The target is a WG repeat-containing protein from a Flavobacteriales bacterium. Its binding site combines strands bearing hydrophobic residues such as I85, I101 and I117, loops carrying R99 and S112, and an aromatic helical stretch, Y132 to F135, followed by the acidic E136.

Target sequence: MRHYGFFRIYLFAGFLLVNFPEDVQAQRIFDAQGRTIGRVYGDRYIDAQGRMIGRVNGSRVFDAQGRNIGRLENNRVIDASGRLIGRIDEHLLFDAQGRRIGRVHGARIFDSSNRTIGRAEGLTCEQIVLFYYFFE

Starting binder sequence: DDDDDDDRLSNEVYRLARSFMKSSRSERRRYARELSRSFSTGSLSTFFFIRSILRGGNSSRLRRAVRRLNRTSKRKLLRVLRRIRRRRRRRR

This is the structural model for those sequences.
């Protein structure tokens, strides 16, 4: 729960309301052209068409059928078989061979050449990383 | 003119990768390893592309992955994908 706790802000019929139920944080992920490519609601990850593509619980990742597809453990991104997918060092992203593949900074996602791949709103760094390693 | 060539290249990369996404899980793992080994340096765009093949089943994700690739990466990936296709045909 360390990265949760942001208050919710709503726009509603000419009023700004703080603290609507659960549907207000724009926890969205955008591509480099600003198109929505994913959303997060609670522990659920949703695609651009509104379909649930998986869930995350305790840094474990599950697909839409509830199958465990991997986890984040001690900065290692691991598949369901225990094979290394990649690593994270602070905000730097690495592949399984230890090559730097990108980074997350200011909710933007950059590749290894510093080109922007996308950005996120209202997500923790862990949520962004899990989206890119497991669902993107 | 260059845009037309890039579009043609993107379409061919996409079509081959999509056909490989229909393979068994163990086959997709083999393809992903071969694709990954063809690059000496890492990039997030090639990582997403290879992971899309490995996980299978999502054409929209694969199209986004191809869109992110630069032309050099597309050419290298196409060469590797064609090599994999040739081996698959010989095993028939």

The binder is a 92-residue miniprotein. Its helix 3 lies across the site, the loop before that helix meets the target's R99 and S112, and arginines on helix 4 gather around the target's E136. Every structure and binding outcome here is a prediction, with no measurement behind it. Each mutant carries one change and is compared with the parent, the best design up to that point.

We begin with L44->N, in the binder's helix 3. The leucine packs against the target's I101, D111 and I117, and its backbone hydrogen-bonds to that of I101. With this change, the binder ends up with far worse predicted binding. The mutant has no reliable pose from which to read contacts. A likely reason is that asparagine puts a polar amide between isoleucines that suit a hydrocarbon side chain.

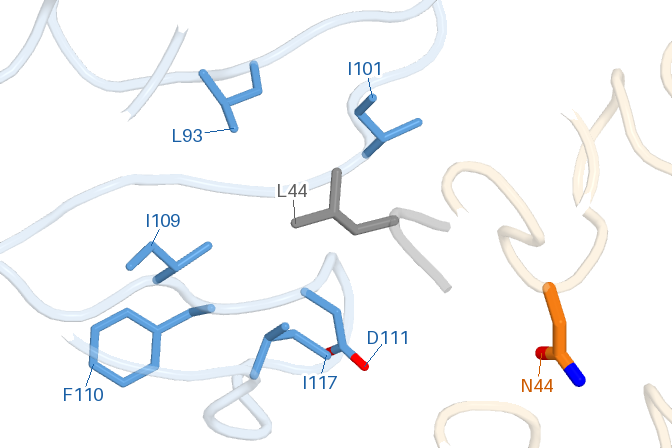
L44->N, laid onto the parent's pose near the target's I101, D111 and I117, with the old side chain gray, the new one orange and target residues blue. These views use one predicted model apiece and draw its polar contacts as dashes; only those that persist from model to model count as bonds in the text.

F47->L alters the next turn of helix 3, where the phenylalanine rests on the target's D95, I101 and Y133. The predicted effect on target engagement is a large reduction, and no dependable pose emerges. Leucine is still hydrophobic, so the position probably needs the reach or flat face of a ring next to Y133.

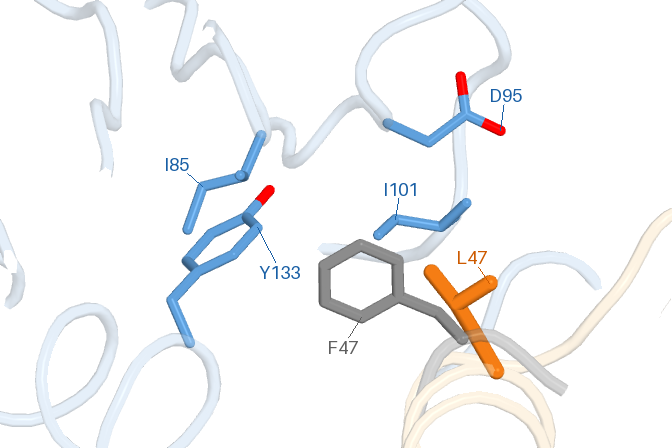
F47->L with the target's I85, D95, I101 and Y133.

F39->S lies in the binder's loop, where F39 hydrogen-bonds through its backbone to the target's R99. In this mutant, predicted recognition of the target is poorer than in the parent. Serine keeps the backbone bond, so the contacts do not explain the loss. The ring may help support the loop itself.

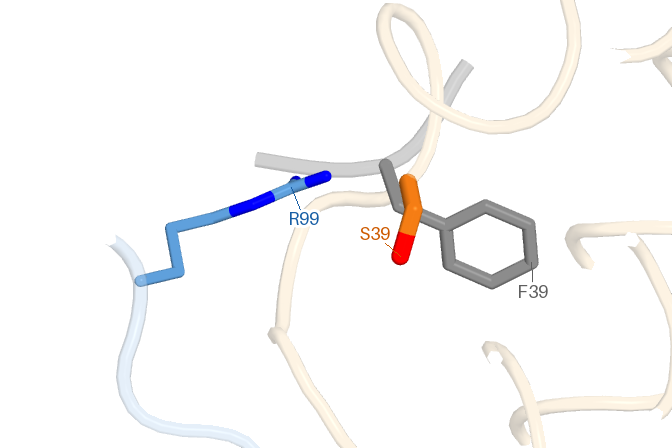
F39->S beside the target's R99.

R61->F replaces a helix 4 arginine that lies against the target's E136. Predicted binding under this change is severely impaired, and the binder cannot be placed with confidence. An aromatic ring offers no positive charge, which plausibly makes it a poor neighbour for the glutamate.

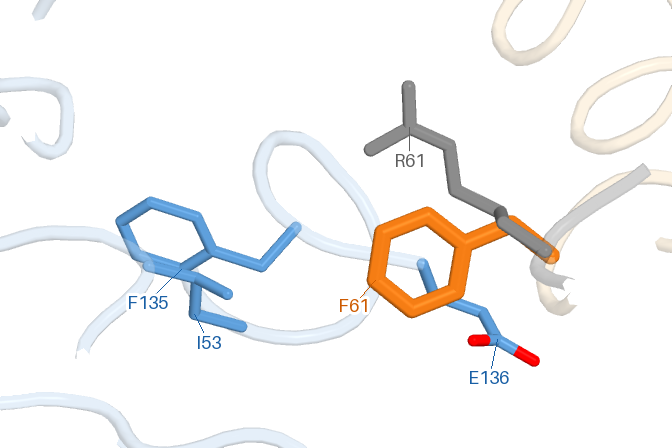
R61->F with the target's I53, F135 and E136.

G42->P returns to the loop, at a glycine whose backbone hydrogen-bonds to the target's S112. The binder ends up binding far worse in the prediction. Proline packs against the target's R99, but the S112 bond is gone, and the binder's F48 loses touch with the target's E136. Proline restricts the backbone and has no amide hydrogen, so it may force the loop into a less suitable shape.

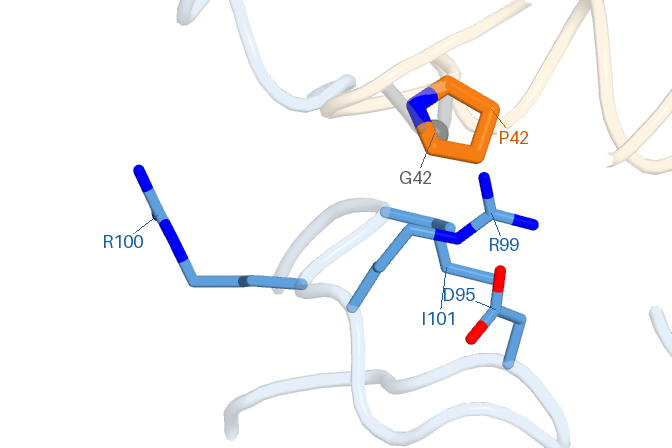
G42->P with the target's D95, R99, R100 and I101.

Next door, S43->G removes a loop side chain that only grazes the target's I101 and S112. Modelled engagement falls sharply, leaving no trustworthy pose. Such light contacts hardly account for this. Serine just before a helix often caps and steadies it, and glycine may leave the entry to helix 3 too loose.

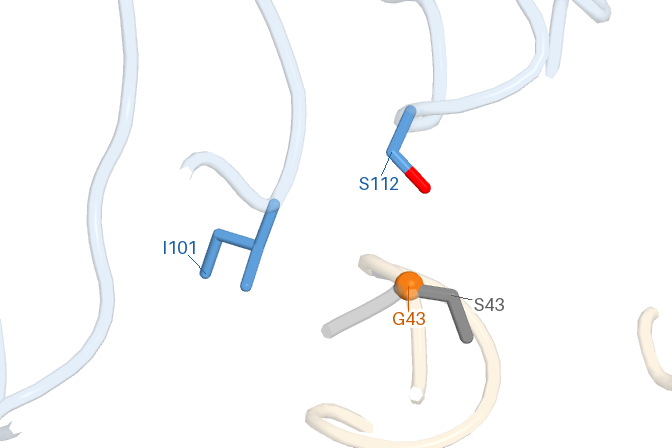
S43->G near the target's I101 and S112.

G42->D puts an acidic side chain on the loop glycine that bonds to the target's S112. In this mutant, computed recognition is far poorer than in the parent, and the pose is uncertain. Taken with the proline result, this suggests that the loop needs glycine's small size or its access to unusual backbone angles.

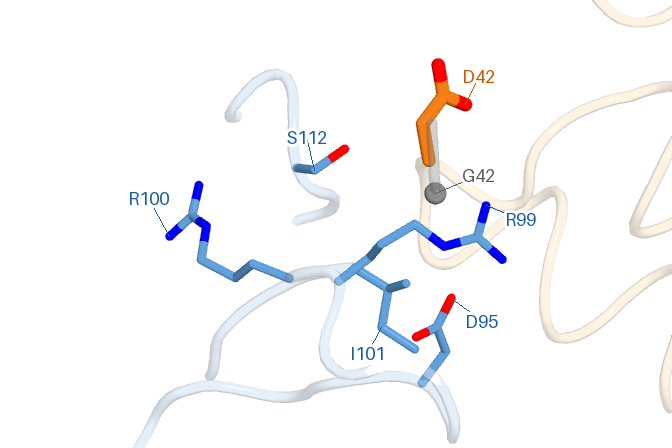
G42->D with the target's D95, R99, R100, I101 and S112.

R55->E reverses a charge on helix 3, where the arginine hydrogen-bonds to the backbone of the target's F134 and E136. Binding is predicted to be badly impaired, with no convincing placement of the binder. Glutamate cannot donate hydrogen bonds to backbone oxygens as arginine does, and it probably repels E136 as well.

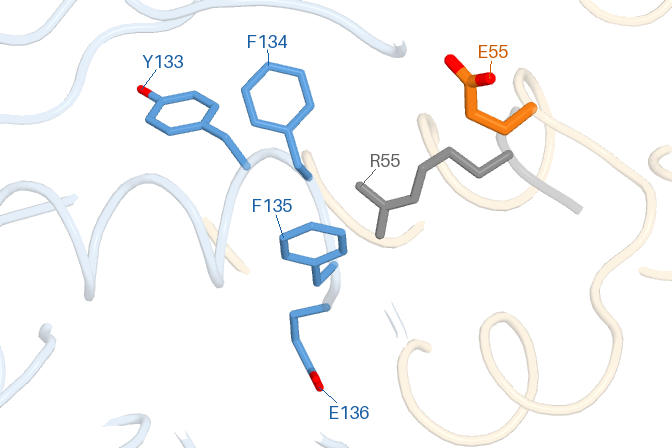
R55->E with the target's Y133, F134, F135 and E136.

L44->K offers a long, positive side chain in place of the leucine on the target's I101, D111 and I117. The binder ends up with much weaker predicted binding and no settled pose. Lysine could in principle pair with D111, but burying its charge among isoleucines likely costs more than such a pair would return.

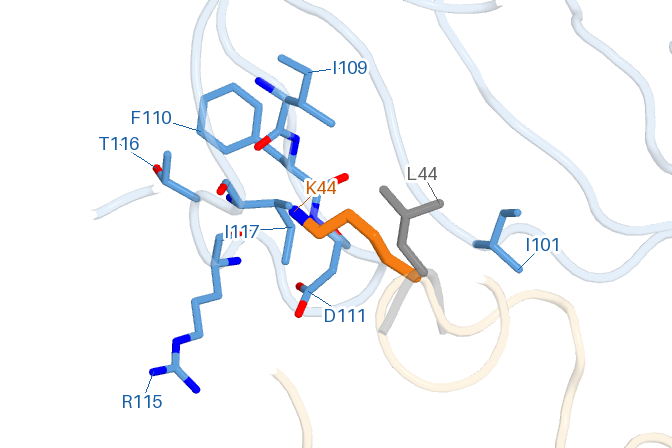
L44->K, laid onto the parent's pose, near the target's I101, D111, R115 and I117.

S40->D changes a loop serine that brushes the target's R99. Predicted engagement is reduced relative to the parent. The aspartate makes no lasting target contact, and the binder's S36 and F39 lose their hydrogen bonds to R99. The binder's F48 also slips off the target's E136, while its R68 gains a backbone hydrogen bond to the target's R115. The change seems to disturb the loop's hold on R99, showing that opposite charges need not pair just because they are close.

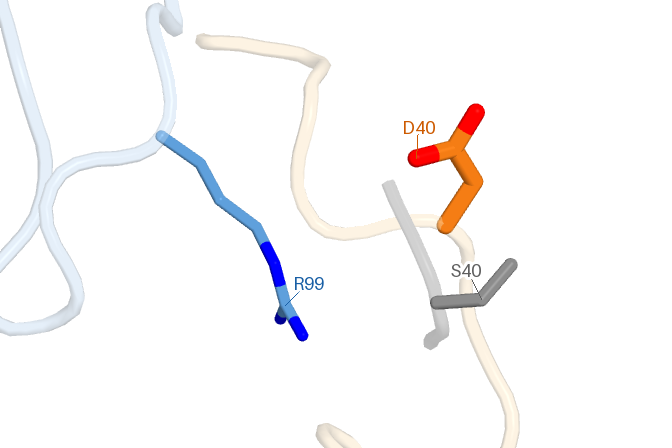
S40->D beside the target's R99.

T41->D moves the acid one place along the loop, replacing a threonine that also has only glancing contact with the target's R99. Predicted recognition is far poorer than in the parent, and no pose is well supported. The contacts leave the cause open, though aspartate may again upset the loop's shape.

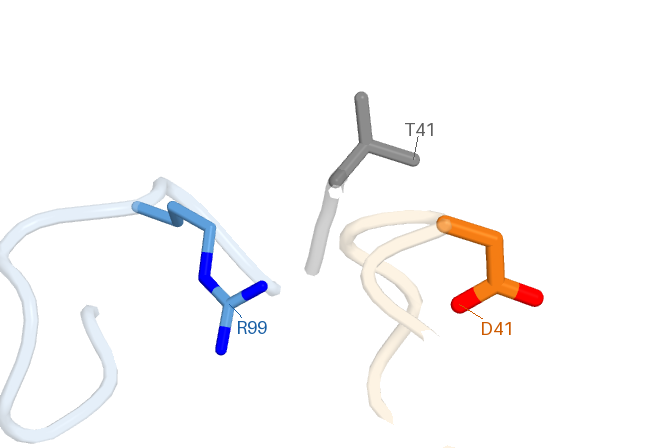
T41->D beside the target's R99.

N11->R sits on the binder's helix 1, where the asparagine has no steady contact with the target. Predicted binding under this change is improved, and the mutant becomes the parent. The arginine has no steady target contact either, so any explanation is indirect. Arginine favors helices more than asparagine does, and it may steady helix 1 near the binder's acidic N-terminus.

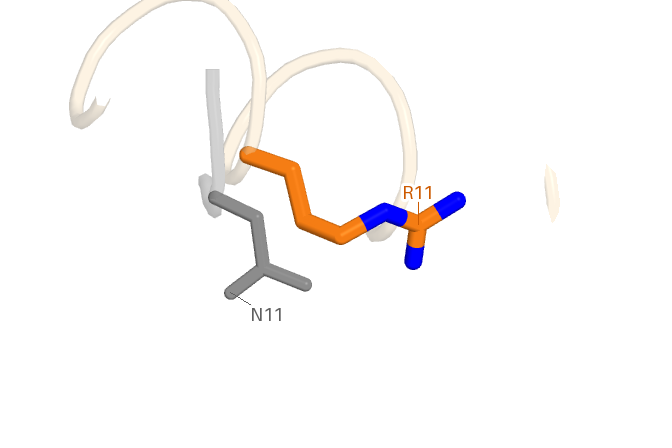
N11->R, with no target residue close enough to be drawn.

F39->T, made with R11 in place, revisits the loop residue whose backbone bonds to the target's R99. The binder ends up far worse in predicted binding. As with serine, the backbone bond survives, so the contacts give no explanation. Both small polar replacements fare poorly, consistent with the phenylalanine having a structural job within the binder.

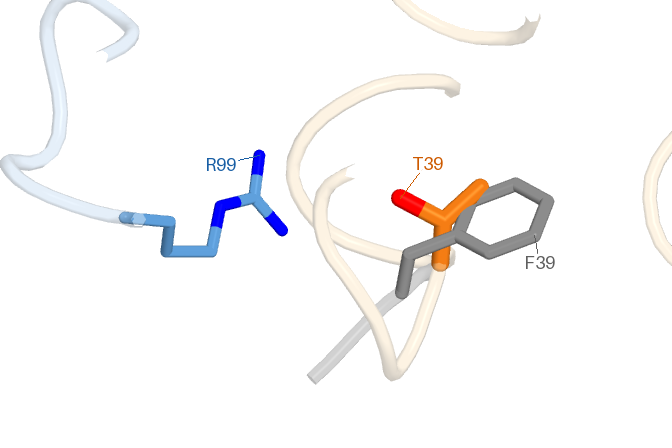
F39->T beside the target's R99.

L44->Q replaces a leucine that, in the current parent, touches the target's L93 and G102 as well as I101, D111 and I117, and retains its backbone bond to I101. Predicted engagement drops steeply, and the pose becomes unreliable. Asparagine, lysine and glutamine differ in length and charge but all end in polar groups, which points to a need for hydrophobic packing here.

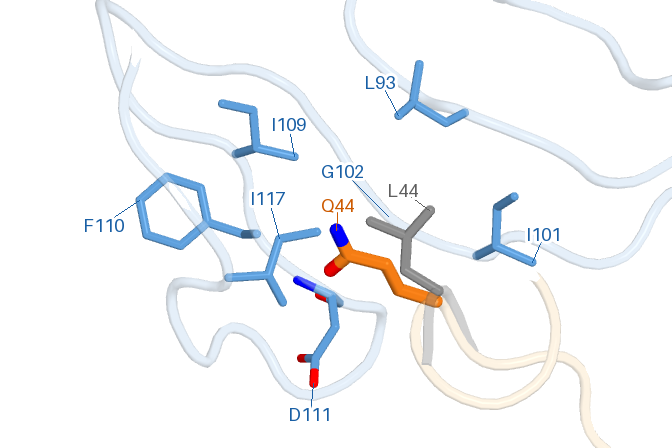
L44->Q, laid onto the parent's pose, near the target's L93, I101, D111 and I117.

F48->I exchanges a ring for a branched aliphatic side chain on helix 3, where the phenylalanine packs against the target's Y132 and E136. In this mutant, predicted recognition is greatly improved, and it becomes the parent, carrying R11 along. Isoleucine touches the same target residues, so the gain is not explained by new partners. Its smaller bulk may let the helix sit more comfortably. Elsewhere, the binder's R29 stops packing against the target's R83, which might ease repulsion, although the like charges remain close.

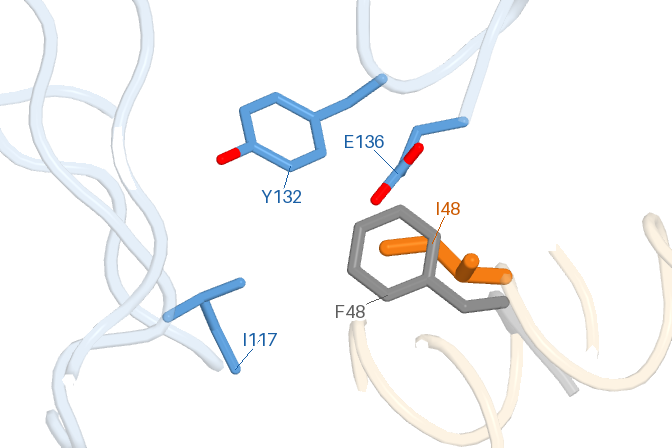
F48->I with the target's I117, Y132 and E136.

S43->G is now tested on the parent carrying R11 and I48, where the serine still lightly touches the target's I101 and S112. Predicted binding is impaired, though less severely than in the earlier background, and the parent stays. Glycine keeps those faint contacts and the binder's L44 gains packing on the target's L93, but the binder's S36 loses its hydrogen bonding to the target's R99. This fits the idea that serine helps organize the loop leading into helix 3.

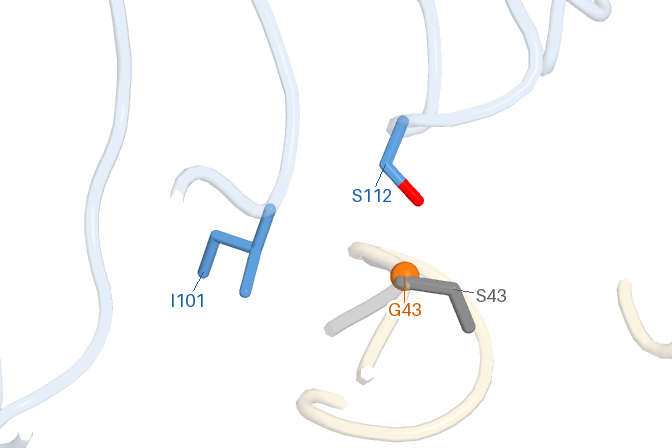
S43->G in the newer parent, near the target's I101 and S112.

The best design overall carries N11->R and F48->I. It is predicted to bind far better than the starting binder, and its interface is modelled with confidence.

Final binder sequence: DDDDDDDRLSREVYRLARSFMKSSRSERRRYARELSRSFSTGSLSTFIFIRSILRGGNSSRLRRAVRRLNRTSKRKLLRVLRRIRRRRRRRR

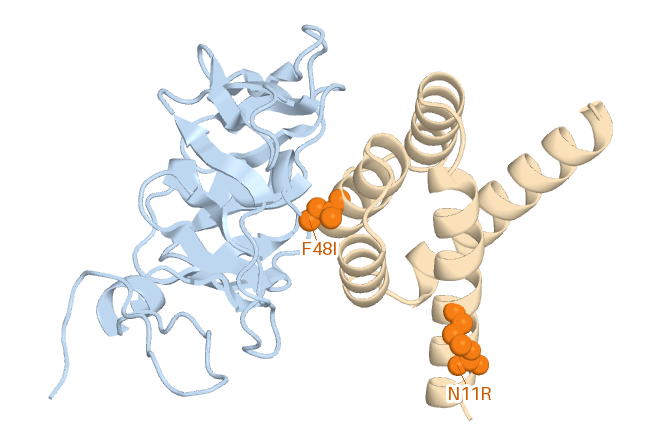
The whole final complex, with the target pale blue, the binder pale orange and the side chains that differ from the start shown as orange spheres.

For this target, the predictions favor a hydrophobic face on the binder's helix 3, with each side chain sized to its place. That means leucine at 44 against the target's I101 and I117, phenylalanine at 47 against I101 and Y133, and isoleucine at 48 against Y132 and E136. Polar residues at 44 and a smaller side chain at 47 are best avoided. Positions 47 and 48 are neighbours, yet only 48 benefits from giving up its ring.

Around the target's E136, the predictions favor arginines. The binder's R55 bonds to the target backbone and R61 lies against the glutamate, and neither an acid at 55 nor phenylalanine at 61 is tolerated. R64 and R68 form salt bridges with E136, and R51 packs on the target's I85 and bonds to the backbone of Y133, but these positions are not tested.

The binder's loop, which meets the target's R99 and S112, fares best with F39, G42 and S43 kept and with no aspartate at 40, 41 or 42. Arginine at 11 is also favored, despite lying away from the interface. Both observations suggest that side chains which hold the binder in shape matter alongside those that touch the target.